The target was a YopX protein domain-containing protein from Bacillus.

Target sequence: MREIKFRAWVLQDEVDGEYIAAEYMEDDVESFHDPLYEHKQGNIVLMQFIEQKDSDGNEIYEGDVVTWYNPMIETGERMTGVVVYDTKQATYKKCPINLYKANAGDGGYTGFEFRWYDNVKVLGNIYENPELLQNQTK

Starting minibinder: NNLSPREQFIRPFVLFFERKGIEVDEELLDSVTNFLSDKSDEEVEKEIEEMYSDPVVQRVLSRQ

The two are predicted to dock like this:
């Protein structure tokens, strides 16, 4: 059975009929009256659970920042990237940081498929941990 | 002879990482346990079949 659930990054929160600036993650998306409307208005950013867990058992969502073993080389070097949905292949991918930043706003993300040999580890996400996109030391 | 599916998965898992020069320590072994922890024996059997058909895995494991 597919487990369909979301988390939301809240940018504008409705309190007593008035929108107030906010910056927090809401794991209970059903608490919103109309989450699709709020998303379309830019008040929240919806992120889907990808139905996978990392090597430590943490649930993986769209927008998570993850590391994994680079499958393209023969050493144990790790890559870092953002979990994205690849609309062309209709599947979730790990998009390397440089590629993610290059595609910002274009919607045509691609990257590496999730495989058991990845040893994925969630480091955070692009909203709670924007510093991970800067990656000053690698 | 009578290895469980999980035991059958772990052997090529270890070999794969060893051939990539990655030390298979307790942390890495715990990660495979975690990966398999929510899978039935039948699902693990499917993972084994997919493992041996994966071109990345075939390249690494076929060097011997």
């Amino acid at each position: 059975m597919r487990e369909i659930k979301f988390r939301a990054w809240v940018l504008q929160d409705e309190v007593d009929g008035e929108y107030i600036a906010a910056e927090y993650m809401e794991d209970d998306v059903e608490s919103f009256h109309d989450p699709l409307y709020e998303h379309k208005q830019g008040n929240i950013v919806l992120m889907q659970f990808i139905e996978q867990k990392d090597s430590d058992g943490n649930e993986i969502y769209e927008g998570d920042v993850v590391t994994w073993y680079n499958p393209m080389i023969e050493t144990g070097e790790r890559m870092t990237g953002v979990v994205v949905y690849d609309t062309k292949q209709a599947t979730y991918k790990k998009c390397p940081i440089n590629l993610y930043k290059a595609n910002a706003g274009d919607g045509g993300y691609t990257g590496f498929e999730f495989r058991w040999y990845d040893n994925v580890k969630v480091l955070g996400n692009i909203y709670e941990n924007p510093e991970l996109l800067q990656n000053q030391t690698k | 002879n009578n290895l469980s599916p999980r035991e059958q998965f772990i052997r090529p898992f270890v070999l794969f990482f060893e051939r990539k020069g990655i030390e298979v320590d307790e942390e890495l072994l715990d990660s495979v346990t975690n990966f398999l922890s929510d899978k039935s024996d039948e699902e693990v059997e499917k993972e084994i079949e997919e493992m041996y058909s994966d071109p990345v895995v075939q390249r690494v494991l076929s060097r011997q």

All structures and binding effects here are model predictions, and experiments might show otherwise.

## Round 1: F13I + I22V + V57T

These swaps altered the binder's first helix, the following loop and the fourth helix. The starting design could not be placed reliably on the target, so the old residues had no assignable partners. The variant was predicted to be a weaker binder than the start. Its placement was also uncertain, leaving the loss unexplained.

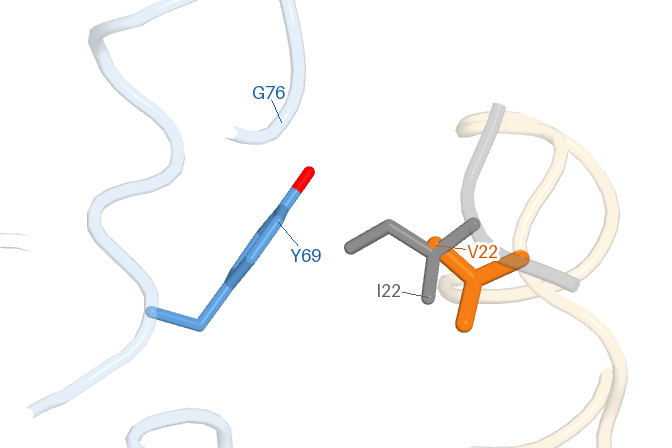
I22V near target Y69 and G76, with the old side chain gray, the new one orange and target residues blue. In every panel, a dashed line is a polar contact in that particular model; some don't hold up in repeat predictions, and the text doesn't count them.

## Round 2: R19H

Binder R19, in the first helix, likewise had no known partner. When R19H was introduced into the starting design, predicted binding weakened. Histidine is shorter and usually uncharged, but without a dependable pose neither property could be blamed.

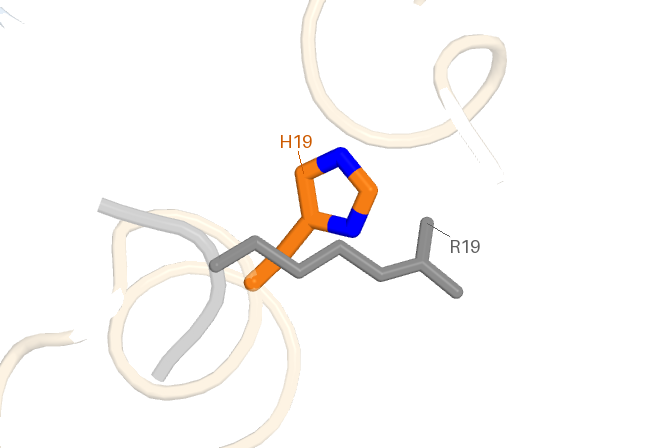
R19H, with no target residue close enough to draw.

## Round 3: F35Y

This swap added a hydroxyl to a ring in the binder's second helix whose contacts were still undefined. F35Y improved predicted binding and became the running best. A credible complex emerged, with Y35 against target W116. Aromatic packing suits tryptophan, but phenylalanine offers that too, so the contact did not fully explain the gain.

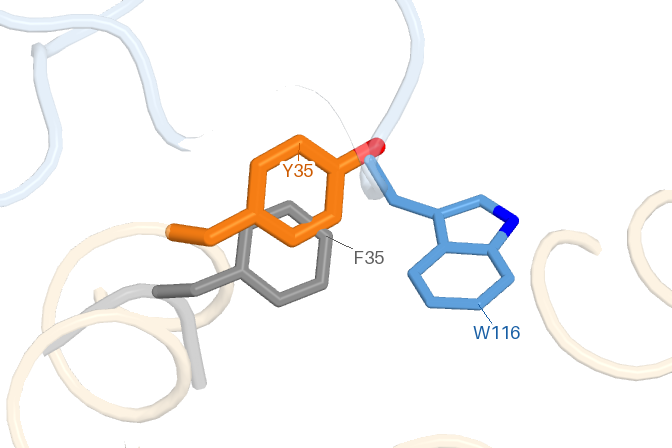
F35Y beside target W116.

## Round 4: F13V + Y35I + M51N

Binder F13, Y35 and M51, from the first, second and third helices, all rested against target W116. Together the swaps rendered the binder far less potent in the prediction, and its position became uncertain. Smaller or more polar side chains probably stripped the tryptophan of its hydrophobic surroundings, though their separate effects were unknown.

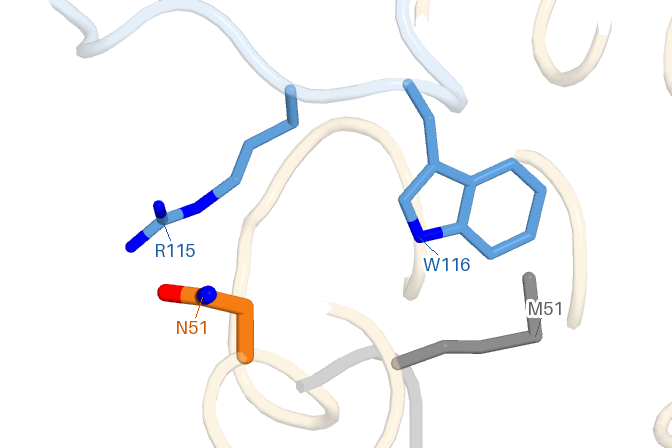
M51N near target R115 and W116, with the variant laid onto the earlier pose.

## Round 5: I22M + S31F + D54I

Binder loop residue I22 lay against target Y69, while second-helix S31 touched target S55 and hydrogen-bonded to target N119. Binder D54, in a later loop, formed a salt bridge with target R115 and a hydrogen bond with target Y117. For this variant, predicted binding deteriorated sharply, and no reliable pose remained. Replacing polar partners with hydrophobic groups was a plausible cause, but no single swap was isolated.

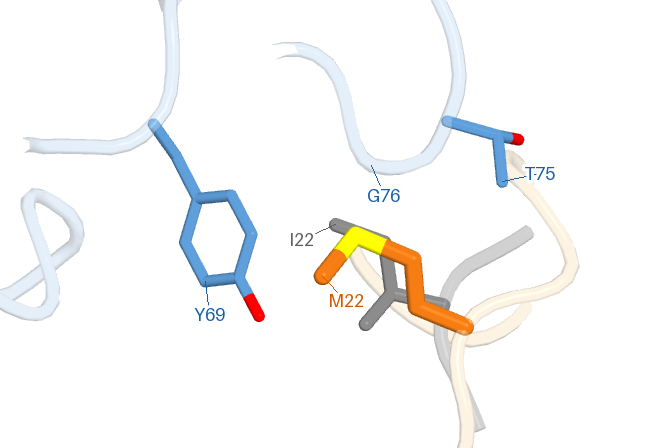
I22M near target Y69, T75 and G76, with the variant laid onto the earlier pose.

## Round 6: F9Y + L28I + S37G

Binder F9, in the first helix, leaned on target W116. In the second helix, L28 grazed target Y69 and N119, and S37 had no lasting partner. Modelled affinity decreased relative to the running best, and the variant could not be positioned with confidence. A hydroxyl near the tryptophan, altered packing or a helix-loosening glycine might each have contributed.

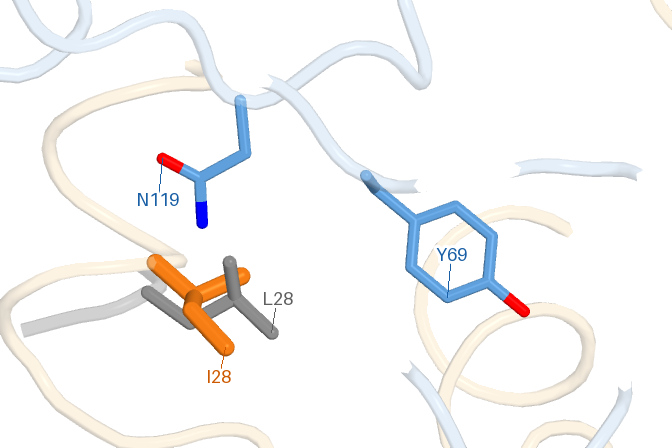
L28I near target Y69 and N119.

## Round 7: F13M

Binder F13 pressed its ring against target W116. The F13M variant was predicted to be a stronger binder than the running best, and replaced it.

Methionine kept the contact with target W116, which binder F17 now joined. Binder V56 met target P71, and binder R59 hydrogen-bonded to that proline's backbone. Meanwhile, binder V57 left target W116, and binder N34 lost its hydrogen bond to the target S55 backbone. A long, flexible hydrophobic chain may have let the helices settle more comfortably around the tryptophan.

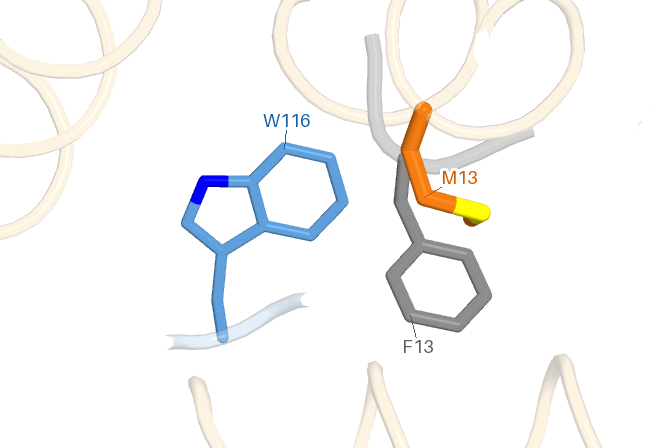
F13M beside target W116.

## Round 8: L28T

Binder L28 now lay against target N119. When L28T was introduced into the running best, predicted binding improved, and the swap was kept.

Threonine made no persistent contact itself. Instead, binder S31 settled against target N119, and binder N34 hydrogen-bonded to the backbone of target D54 and S55. Binder F17 left target Y69, but an unfavorable approach between binder E27 and target D56 also disappeared. Removing bulk probably allowed the second helix to seat better on this polar surface.

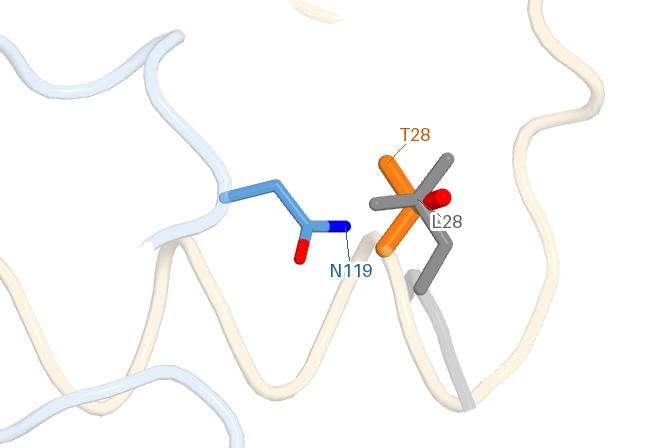
L28T near target N119.

## Round 9: S37E

Binder S37, in the second helix, only brushed target K53. S37E had essentially no effect on predicted binding and was set aside. The glutamate did form a salt bridge with that lysine, but the cost of shedding water and restraining flexible side chains may have offset the attraction.

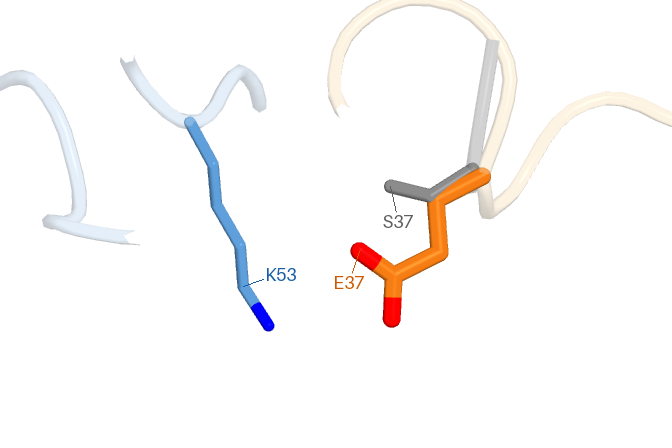
S37E beside target K53.

## Round 10: V14T

Binder V14, in the first helix, had no regular contact with the target. V14T rendered the binder neither more nor less potent in the prediction and was not retained. Threonine also stayed clear of the target, and its similar size and branching probably disturbed little.

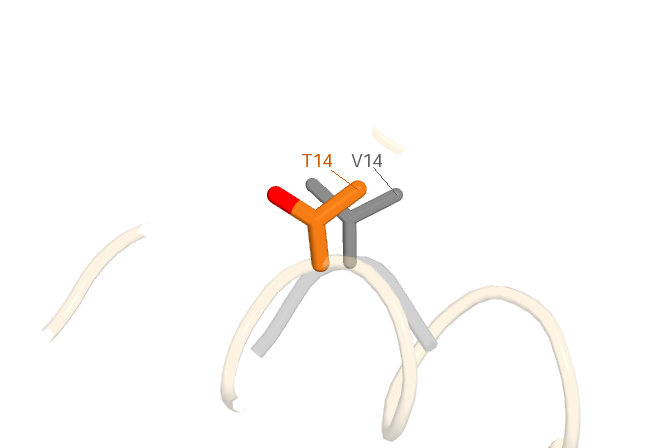
V14T, with no target residue close enough to draw.

## Round 11: F9Y + E50D + R63A

Binder F9 contacted target W116, third-helix E50 skimmed target R115, and R63, in the binder's tail, formed a salt bridge with target E74. For this variant, predicted binding deteriorated greatly.

The binder adopted a different pose: its Y9 grazed target Y37, its D50 made a backbone hydrogen bond with target K40, and its A63 met target I4. Changing the tryptophan's neighbor while removing a salt bridge may have undermined the original arrangement.

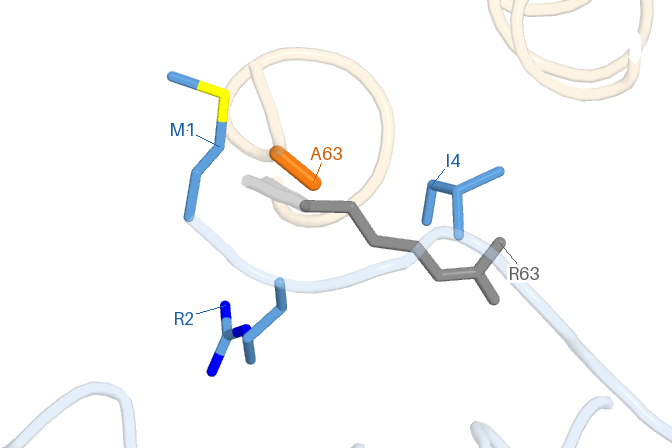
R63A near target M1, R2 and I4, with the old binder laid onto the new pose.

## Round 12: D54W

Binder D54 nestled against target R115 and Y117, pairing with the arginine's charge and hydrogen-bonding to the tyrosine. With D54W, computed affinity fell far below the running best, and the pose became unreliable. Like the isoleucine in round 5, tryptophan lacked the carboxylate, suggesting that hydrophobic bulk could not replace these polar interactions.

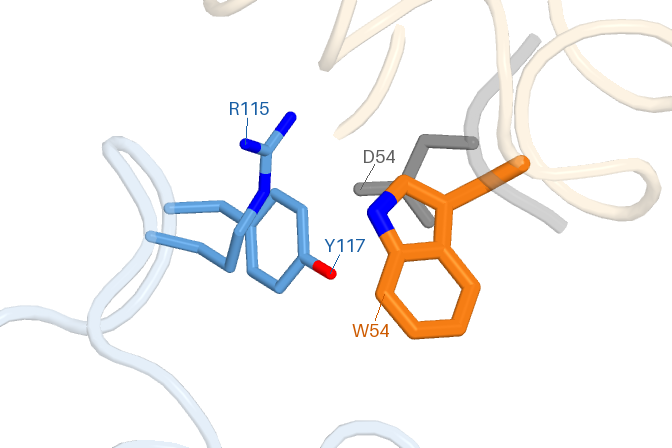
D54W near target R115 and Y117, with the variant laid onto the earlier pose.

## Round 13: D30E

Binder D30, in the second helix, made glancing contact with target S55. The D30E variant was predicted to be a weaker binder than the running best. The longer acid touched that serine just as lightly, so the contacts offered no explanation.

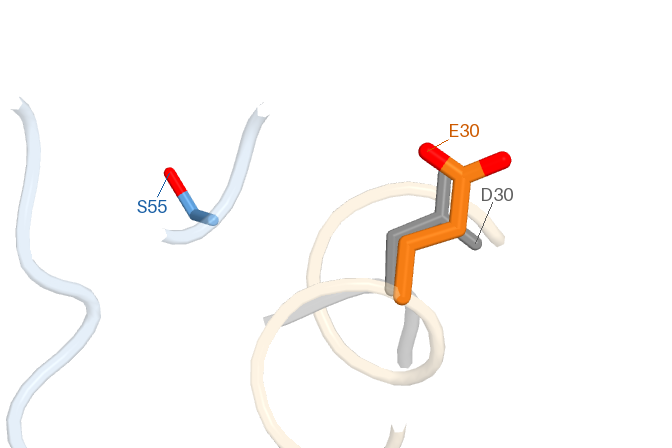
D30E near target S55.

## Round 14: S31N + D38N + R63L

Binder S31 sat against target S55 and N119, loop residue D38 brushed target E51, and binder R63 paired with target E74. When these swaps entered the running best, predicted binding weakened severely.

Binder N31 kept its neighbors and hydrogen-bonded to the backbone of target W116 and V120, while binder N38 bonded to the backbone of target E51. Binder L63 found no stable partner. The lost salt bridge, also missing in round 11, may have outweighed the new bonds, although crowding at binder position 31 was possible too.

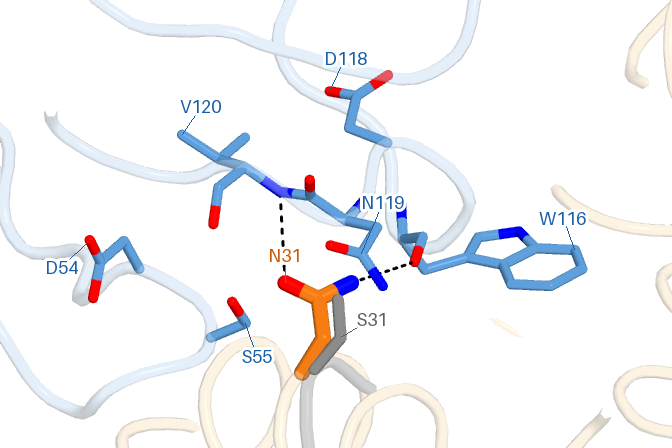
S31N among target D54, S55, W116, D118, N119 and V120.

## Round 15: Y35F

Binder Y35 rested on target Q52, R115 and W116. Y35F had no appreciable effect on predicted binding, so tyrosine stayed. Phenylalanine kept those neighbors and also reached target F114. Despite the gain in round 3, the hydroxyl now seemed dispensable, perhaps because F13M and L28T had helped secure the pose.

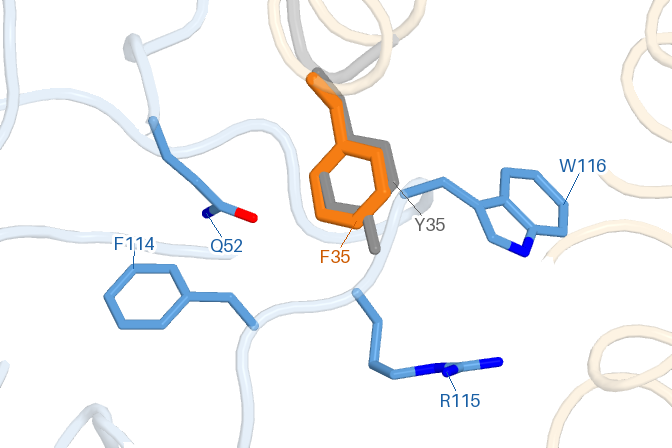
Y35F among target Q52, F114, R115 and W116.

## Round 16: E26Q + E27D + S37E

In the binder's second helix, E26 had no consistent partner, E27 formed a salt bridge with target K121, and S37 grazed target K53. The swaps rendered the binder more potent in the prediction, and all were carried forward.

Binder Q26 remained unengaged, and binder E37 paired with target K53. Binder D27 kept its salt bridge and added a hydrogen bond to target N119, despite approaching the like charge of target D56. Since S37E alone had been neutral, the gain probably involved the other swaps or the combination.

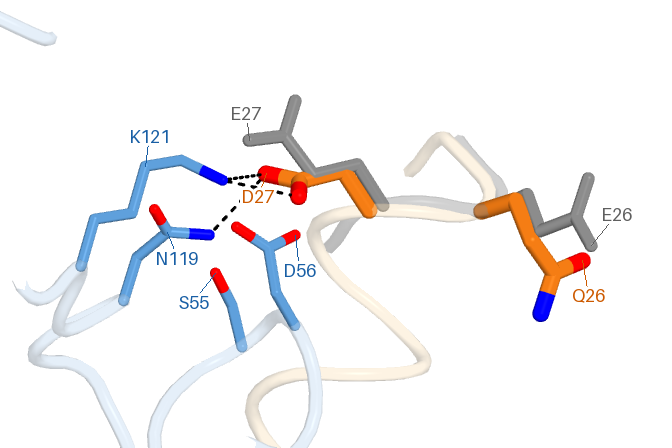
E27D and E26Q, with target S55, D56, N119 and K121.

## Round 17: V57F

Binder V57, in the fourth helix, was tucked against target Y117. For the V57F variant, predicted binding deteriorated steeply, and the binder could no longer be placed reliably. The ring was probably too large for the space that valine filled.

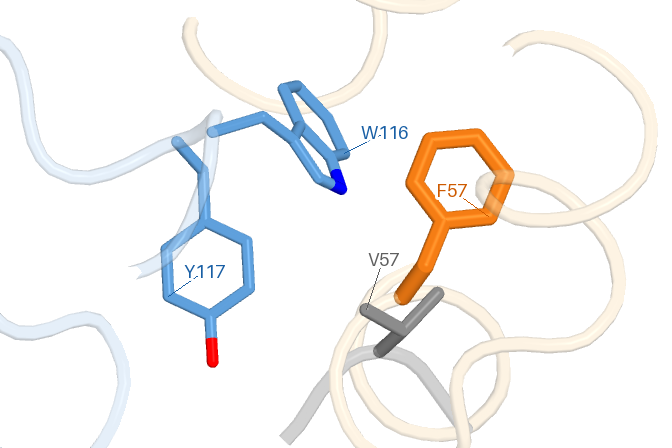
V57F near target W116 and Y117.

## What the predictions favored

The best design came from round 16 and carried F13M + E26Q + E27D + L28T + F35Y + S37E. It was predicted to bind far better than the start, with a confidently modelled interface.

Final sequence: NNLSPREQFIRPMVLFFERKGIEVDQDTLDSVTNYLEDKSDEEVEKEIEEMYSDPVVQRVLSRQ

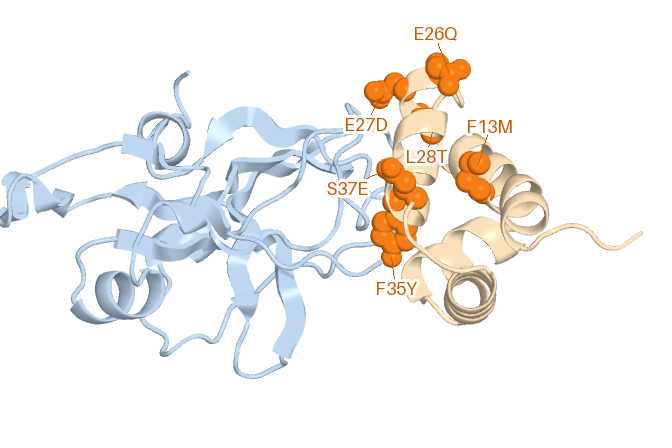
The final complex, with the target pale blue, the binder pale orange and side chains that differ from the start as orange spheres.

The predictions favored a hydrophobic cradle for target W116, built from binder F9, M13, F16, F17, Y35 and M51. Flexible methionine beat phenylalanine at binder position 13, and either aromatic ring eventually served at 35. Binder F16, F17, V56 and V57 covered target Y117, with compact valine preferred to phenylalanine at 57, while binder I22 met target Y69.

Around this core, the favored design placed binder acids D54 and E50 at target R115, binder D27 at target K121 and binder R63 at target E74. Binder N34 and K20 hydrogen-bonded to the target backbone, and small polar residues suited binder positions 28 and 31.

The predictions argued against bulky hydrophobic groups at binder positions 54 and 57, and against lengthening binder D30. Less conclusively, since those swaps came in groups, they discouraged thinning the cradle, putting tyrosine at binder position 9 or removing binder R63. An extra salt bridge or hydrogen bond did not by itself ensure better predicted binding.